The site on this Myroides DJ-1/PfpI domain-containing protein posed a problem of mixed chemistry. Its largely helical surface placed nonpolar side chains beside acids and amides, so a binder had to cover the former without depriving the latter of hydrogen bonds. The binder was a nanobody, and both chains are numbered sequentially. All structures and effects here were computed, and none came from a binding measurement.

Target: MTTTNRPLNVAFIIFDQVEVLDLNGPLDVFVKANVLKPNSYNHYLVSATKEIVKTEANTTLIVPQYSFEDCPTPDIILLPGANPDIVMNYLQDEYFQNTYTSWIVNQHQQGALLFTVCTGSLLMSNTDVFDGLEITTHFMALEALKQATPKAKIVTGVRYVDQDTVLTTAGITAGIDGALYLVSKQLGEEMGQTITQLFEYKS

Starting nanobody: QVQLVESGGGLVQPGRSLRLSCAASGYITNFGSSAWYRQAPGKQRELVASINYLGILEYADSVKGRFTISRDNGKNTVYLQMNSLKPEDTAVYYCNVGLDIYWGQGTQVTVSS

The predicted pose of the binder on its target:
Amino acid sequence: MTTTNRPLNVAFIIFDQVEVLDLNGPLDVFVKANVLKPNSYNHYLVSATKEIVKTEANTTLIVPQYSFEDCPTPDIILLPGANPDIVMNYLQDEYFQNTYTSWIVNQHQQGALLFTVCTGSLLMSNTDVFDGLEITTHFMALEALKQATPKAKIVTGVRYVDQDTVLTTAGITAGIDGALYLVSKQLGEEMGQTITQLFEYKS
Amino acid sequence: QVQLVESGGGLVQPGRSLRLSCAASGYITNFGSSAWYRQAPGKQRELVASINYLGILEYADSVKGRFTISRDNGKNTVYLQMNSLKPEDTAVYYCNVGLDIYWGQGTQVTVSS
Repeated sequence: MTTTNRPLNVAFIIFDQVEVLDLNGPLDVFVKANVLKPNSYNHYLVSATKEIVKTEANTTLIVPQYSFEDCPTPDIILLPGANPDIVMNYLQDEYFQNTYTSWIVNQHQQGALLFTVCTGSLLMSNTDVFDGLEITTHFMALEALKQATPKAKIVTGVRYVDQDTVLTTAGITAGIDGALYLVSKQLGEEMGQTITQLFEYKS
Repeated sequence: QVQLVESGGGLVQPGRSLRLSCAASGYITNFGSSAWYRQAPGKQRELVASINYLGILEYADSVKGRFTISRDNGKNTVYLQMNSLKPEDTAVYYCNVGLDIYWGQGTQVTVSS
């Protein structure tokens, strides 16, 4: 268990049409960690601008707490996914690549852990952040990730893969598994077990 | 950048079959939604068949029962099997991936006696 004198900064990246549970499942894990042990994390929602973000099907409207320009320096970046058509749109979108992707790579190079959920890993496929690593994604996107990241090894049949500097998860609820794993690693196994029981989560 | 290349068009007699292929230079046809559209001279482009990213199929009424859209996992290719072709099927056929993000340049299908 690692204990620090300051909270770890956890940047939750939000963007239009983000998958609702990819974001909020892991977010709620970190929220409950703070309730159980105050000042463990400084979690925040961040986007390229402070404009309202609409989740998939415009079901939830979120005002980002920060933009990339004014957020605290992250220790952890959580990158949620989206449906495949949205992911493909962002991969070819020059604005997204020059703002979201560029910022994430920069922060990762400075030491931030990159924690991708579901197809969030595929959003980084124009970069080299996964070169030489073992990674995973949503089961329907495994072949796409394999072709997009030929210098990475794609692991199947698992909920998450920890590569020290990078944590990738399978689809949707597997992001909760990844978040519980990370909280257990950082705050101790008993913390992760308590949150799992609090969630009534059967994994 | 992803490119889509259609092939398999041509001149055929009514009642015959053709199989169109749409090959992608990347991984997108097994990942995103795919569709075939067609455009006859002087008409608007119309949806012929689609398969969404969850695998749900849709067909235009005019082709239902005669045309089948499919995709090959691992080959980055979307197909349109066109059976029992009619002169009314004459058009340029376009492949679309990612809900209008990527378009092919089209392949001509002509059905004529």

At the start, CDR1 lay across the target's P84, M88 and A144 and hydrogen-bonded to its D85. CDR2 reached target N83 and M140, and CDR3 met D85, M88, N89 and Q92. Each step modified the incumbent, the best design so far, and was judged against it.

## Step 1: S33Y

S33Y in CDR1 was predicted to diminish binding sharply. Serine had hydrogen-bonded to the target's D85, as had its backbone, whereas the tyrosine variant could not be docked reliably. A bulky ring probably could not fit this close polar pairing.

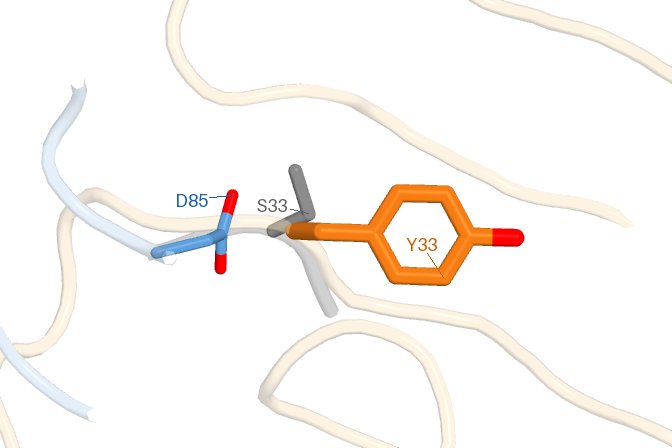
S33Y beside target D85, with the old side chain gray, the new one orange and the target blue. Dashes in these pictures mark polar contacts in a single prediction; the text goes by what most predictions agree on, which may be fewer bonds.

## Step 2: Y27L, G32E

Together, Y27L and G32E in CDR1 were expected to hurt badly. Tyrosine had covered the target's A144, Q147 and A148, but leucine only grazed M88. The glutamate settled against that methionine, while binder F31 lost target V87, M88 and A144. Either replacement could have disturbed the loop.

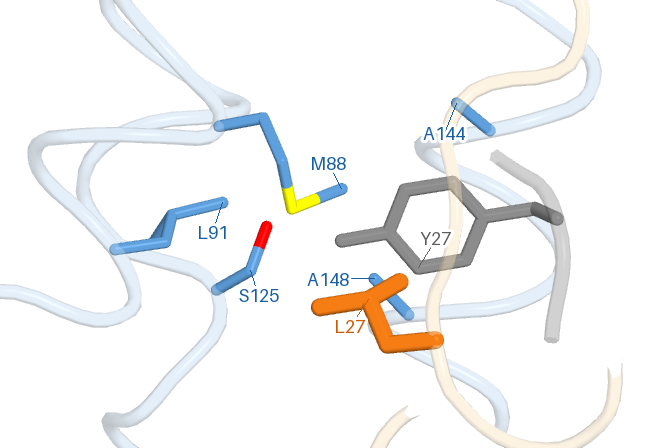
Y27L near target M88, A144 and A148, with the old binder superimposed on the new pose.

## Step 3: F31M

F31M was expected to hurt. Methionine kept the target's P84, V87, L122 and A144 but gave up M88, T119 and A141, and binder Y27 lost target A144. A flexible chain apparently filled this mostly nonpolar pocket less well than a flat ring.

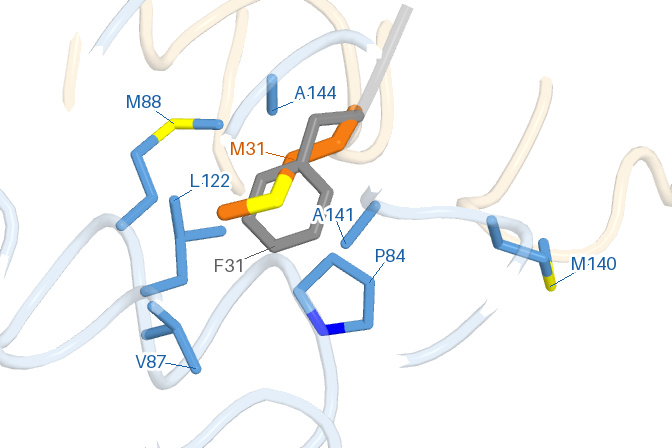
F31M among target P84, V87, M88, L122, A141 and A144.

## Step 4: G32S, L99K

Pairing G32S with L99K in CDR3 was predicted to diminish binding. Serine, like glycine, only brushed the target. L99 had rested against target D85, but lysine scarcely reached it, despite the complementary charge. Binder Y27, F31 and I101 also lost contacts.

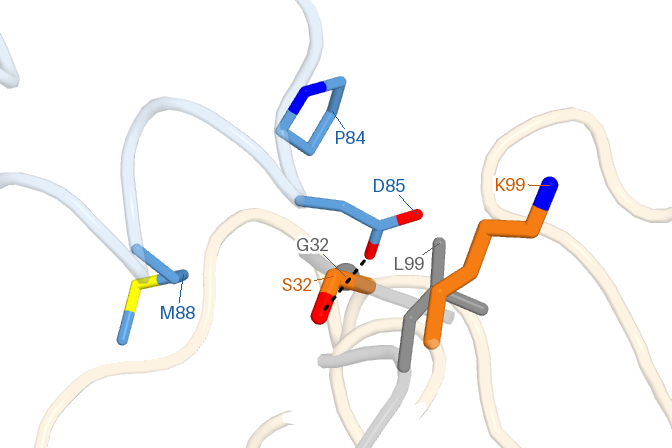
G32S and L99K near target P84, D85 and M88.

## Step 5: S33L, Y102W

S33L with Y102W in CDR3 was expected to hurt severely. No trustworthy complex emerged to compare with the old contacts, S33 with target D85 and Y102 with target Q92. Leucine's lack of a hydroxyl was a plausible cause, though tryptophan's share was unknown.

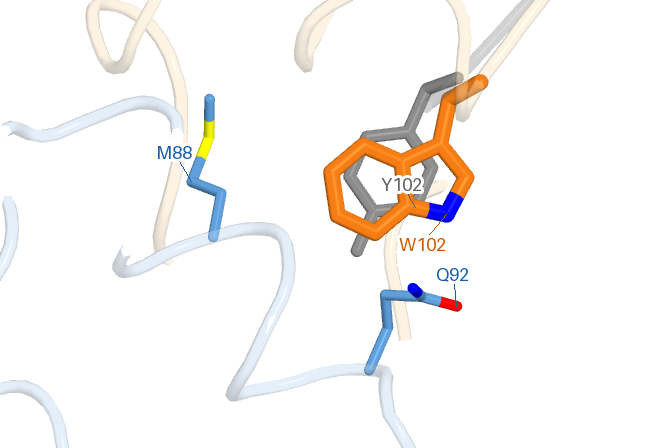
Y102W near target M88 and Q92, with the variant overlaid on the earlier pose.

## Step 6: L54Y

In CDR2, L54Y was predicted to diminish binding. Tyrosine lay against the target's M140 as leucine had, while binder Y27 gained a hydrogen bond to target N126 and binder Y53 reached D85. These contacts did not explain the decline.

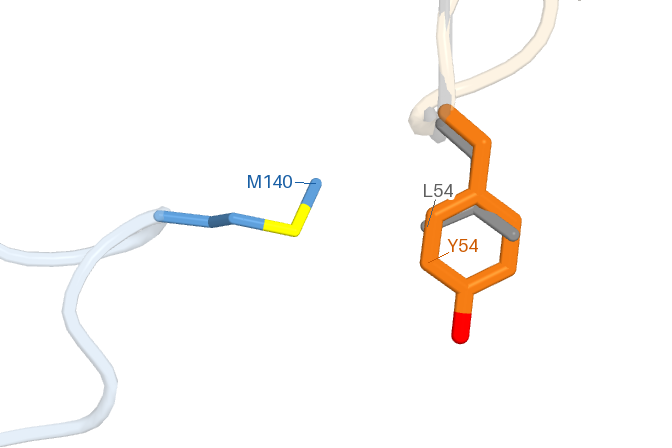
L54Y beside target M140.

## Step 7: G32E, S33P

G32E combined with S33P was predicted to diminish binding greatly. The variant's placement was too uncertain to assign contacts. Proline lacks serine's hydroxyl and backbone NH, and glutamate added negative charge where glycine had skimmed target D85. Either might have undone the pairing with that aspartate.

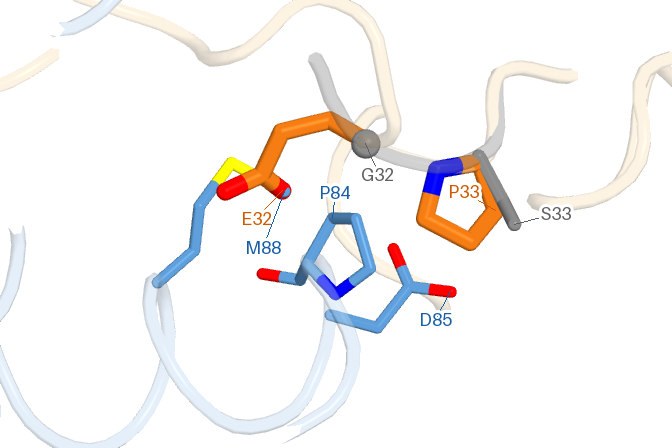
G32E and S33P near target P84, D85 and M88, with the variant overlaid on the earlier pose.

## Step 8: F31L, I101Y

F31L and I101Y, the latter in CDR3, were jointly expected to hurt. Leucine retained only target P84, M88 and A141 from the pocket, and tyrosine kept N89 but lost M88 and Q92. The nanobody repositioned, its Y27 leaving target A144 and Q147 for M88 and a hydrogen bond to D85. Thinner nonpolar coverage may have been the cost.

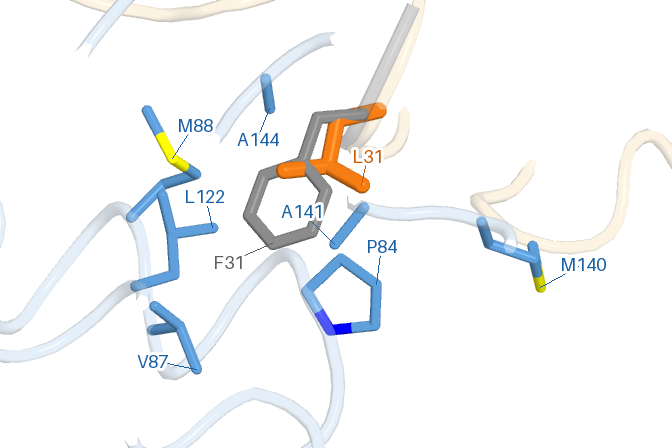
F31L among target P84, V87, M88, L122, A141 and A144.

## Step 9: Y53K, I101F

Y53K in CDR2 with I101F was expected to hurt considerably. Y53 had leaned on the target's N83 and P84, and I101 on M88, N89 and Q92. The variant found no dependable binding mode, leaving the cause unresolved.

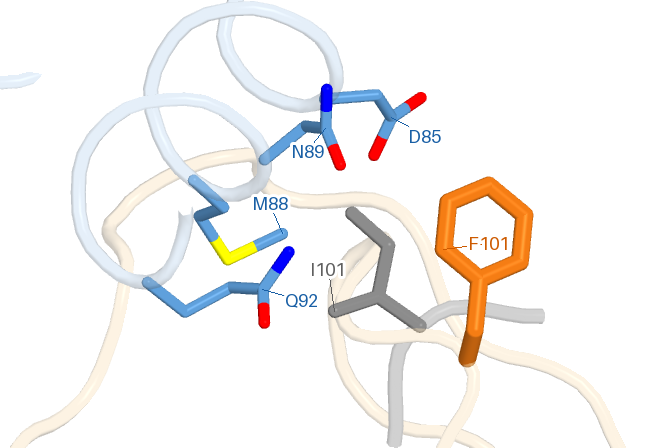
I101F near target D85, M88, N89 and Q92, with the variant overlaid on the earlier pose.

## Step 10: G98F

G98F in CDR3 was predicted to boost binding, and it entered the incumbent. Glycine had hardly engaged the target's D85 and M88, whereas phenylalanine pressed against M88, probably filling unused space beside its nonpolar side chain.

CDR1 adjusted too. Y27 gained target M88 and a hydrogen bond to the A144 backbone, I28 traded target M88 for E143, and F31 lost target V87.

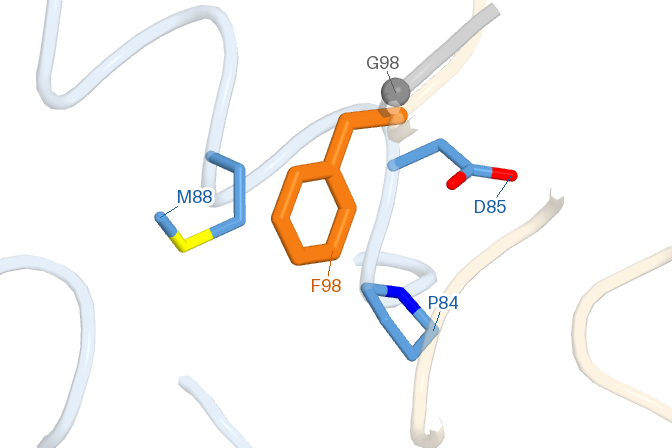
G98F near target P84, D85 and M88.

## Step 11: W31 and L101

F31W with I101L was expected to help, and both were carried forward. Tryptophan kept the target's P84, M88, L122, A141 and A144 and recovered V87. Leucine added target Q92 to isoleucine's M88 and N89. A larger ring plausibly filled the pocket better, but neither replacement was tested alone.

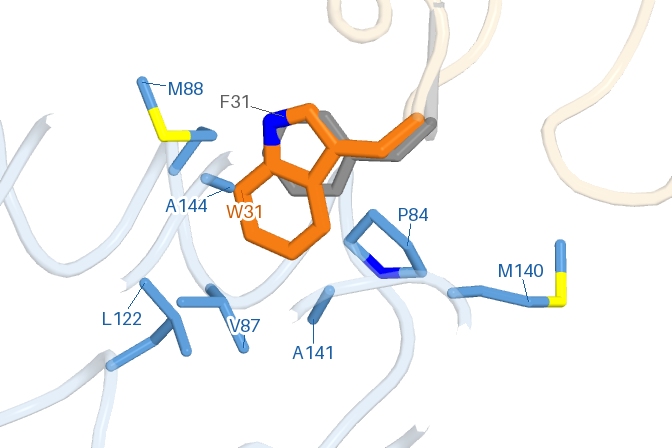
F31W among target P84, V87, M88, L122, A141 and A144.

## Step 12: L101R, Y102R

The CDR3 pair L101R and Y102R was predicted to diminish binding. R102 hydrogen-bonded to target Q92, which tyrosine had only skirted, but R101 held none of leucine's contacts consistently. Binder Y27 and I28 also lost hydrogen bonds to target A144 and Q147. The new contacts, including binder V2 with target Q92, apparently did not compensate.

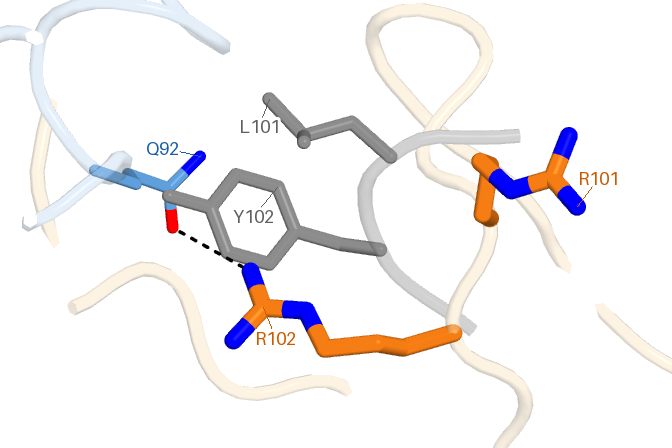
L101R and Y102R near target Q92, with the old binder superimposed on the new pose.

## Step 13: Y27F, L99I

Y27F and L99I were together predicted to boost binding, and both joined the incumbent. Phenylalanine preserved the contacts with target M88, A144, Q147 and A148 without tyrosine's hydrogen bond to the A144 backbone. Isoleucine stayed against target D85. The hydroxyl thus seemed dispensable, though the contacts did not explain the gain.

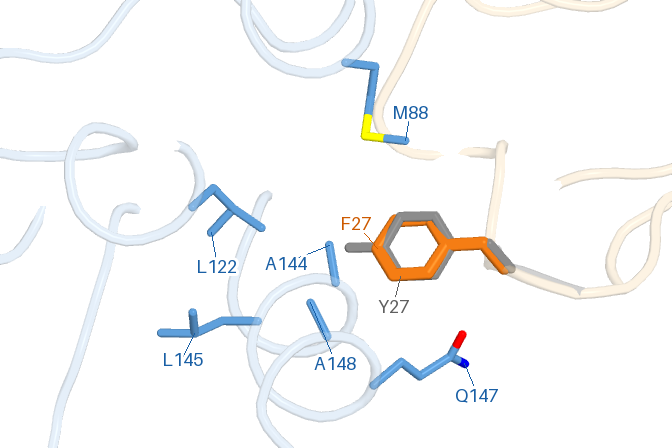
Y27F among target M88, A144, Q147 and A148.

## Step 14: F27S, W31Y

F27S with W31Y was expected to hurt greatly. Serine exchanged the ring's broad coverage for a hydrogen bond to target Q147, and tyrosine reached target M140 but lost V87. Binder I28 also parted from target E143 and Q147. Shrinking both side chains probably left nonpolar surface uncovered.

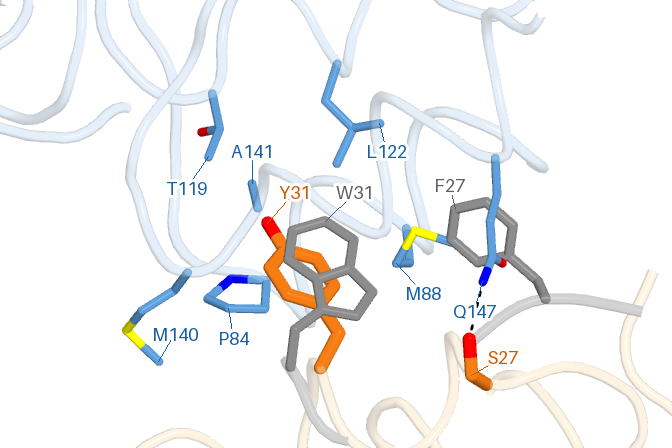
W31Y and F27S near target P84, M88, L122, M140 and Q147.

## Step 15: F27Q, Y53A

A steep fall in binding was predicted for F27Q with Y53A, and no credible arrangement was found. The pair removed the ring spanning target M88, A144, Q147 and A148, along with the tyrosine that touched N83 and P84 and by now hydrogen-bonded to E56. Either loss could have mattered.

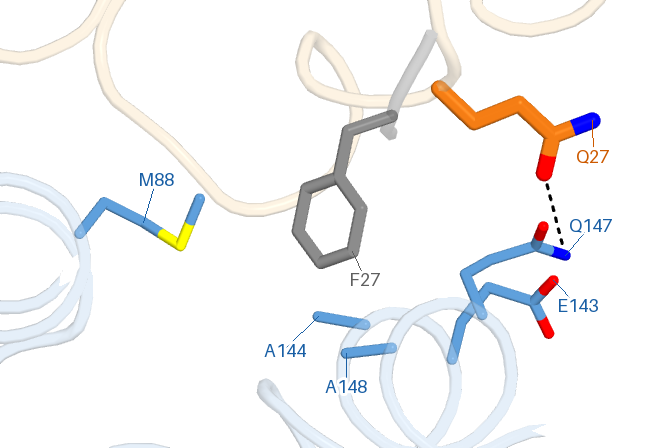
F27Q near target M88, A144, Q147 and A148.

## Step 16: F27H

F27H alone was expected to hurt. Histidine kept only target Q147, adding a backbone hydrogen bond, and binder T29 took over I28's contacts with target E143, A144 and Q147. A smaller, more polar ring seemed a poorer cover for methionine and alanines.

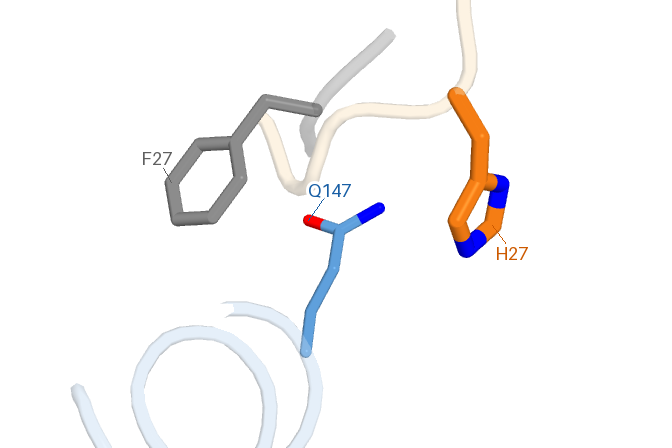
F27H beside target Q147, with the old binder superimposed on the new pose.

## What the predictions favored

The best design came from step 13 and carried Y27F, F31W, G98F, L99I and I101L. Its interface was modelled with confidence, and it was predicted to bind far better than the start.

Final nanobody: QVQLVESGGGLVQPGRSLRLSCAASGFITNWGSSAWYRQAPGKQRELVASINYLGILEYADSVKGRFTISRDNGKNTVYLQMNSLKPEDTAVYYCNVFIDLYWGQGTQVTVSS

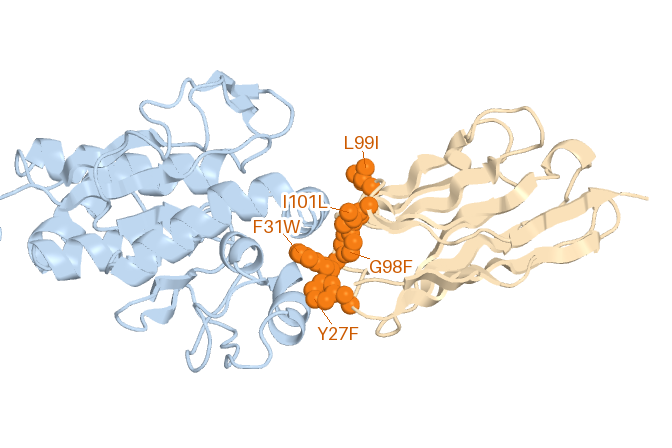
The final complex, with the target pale blue, the binder pale orange and the side chains that differ from the start as orange spheres.

The predictions favored large hydrophobic rings at binder positions 27, 31 and 98. F27 covered the target's A144 to A148 region, W31 filled the pocket around P84, V87 and L122, and both joined F98 around M88. They also favored keeping the small polar S33 for hydrogen bonding to target D85, with glycine beside it at 32.

Around this core, the preferred binder had leucine at 54 against target M140 and I28 against E143 and A144. Support for Y53 and for aliphatic residues at 99 and 101 came from paired replacements and was less certain.

The changes to avoid were bulk at 33, smaller or more polar side chains at 27, nonaromatic ones at 31 and, more tentatively, added charges at 32, 53, 99 and 101. New hydrogen bonds did not make up for lost hydrophobic coverage in these predictions.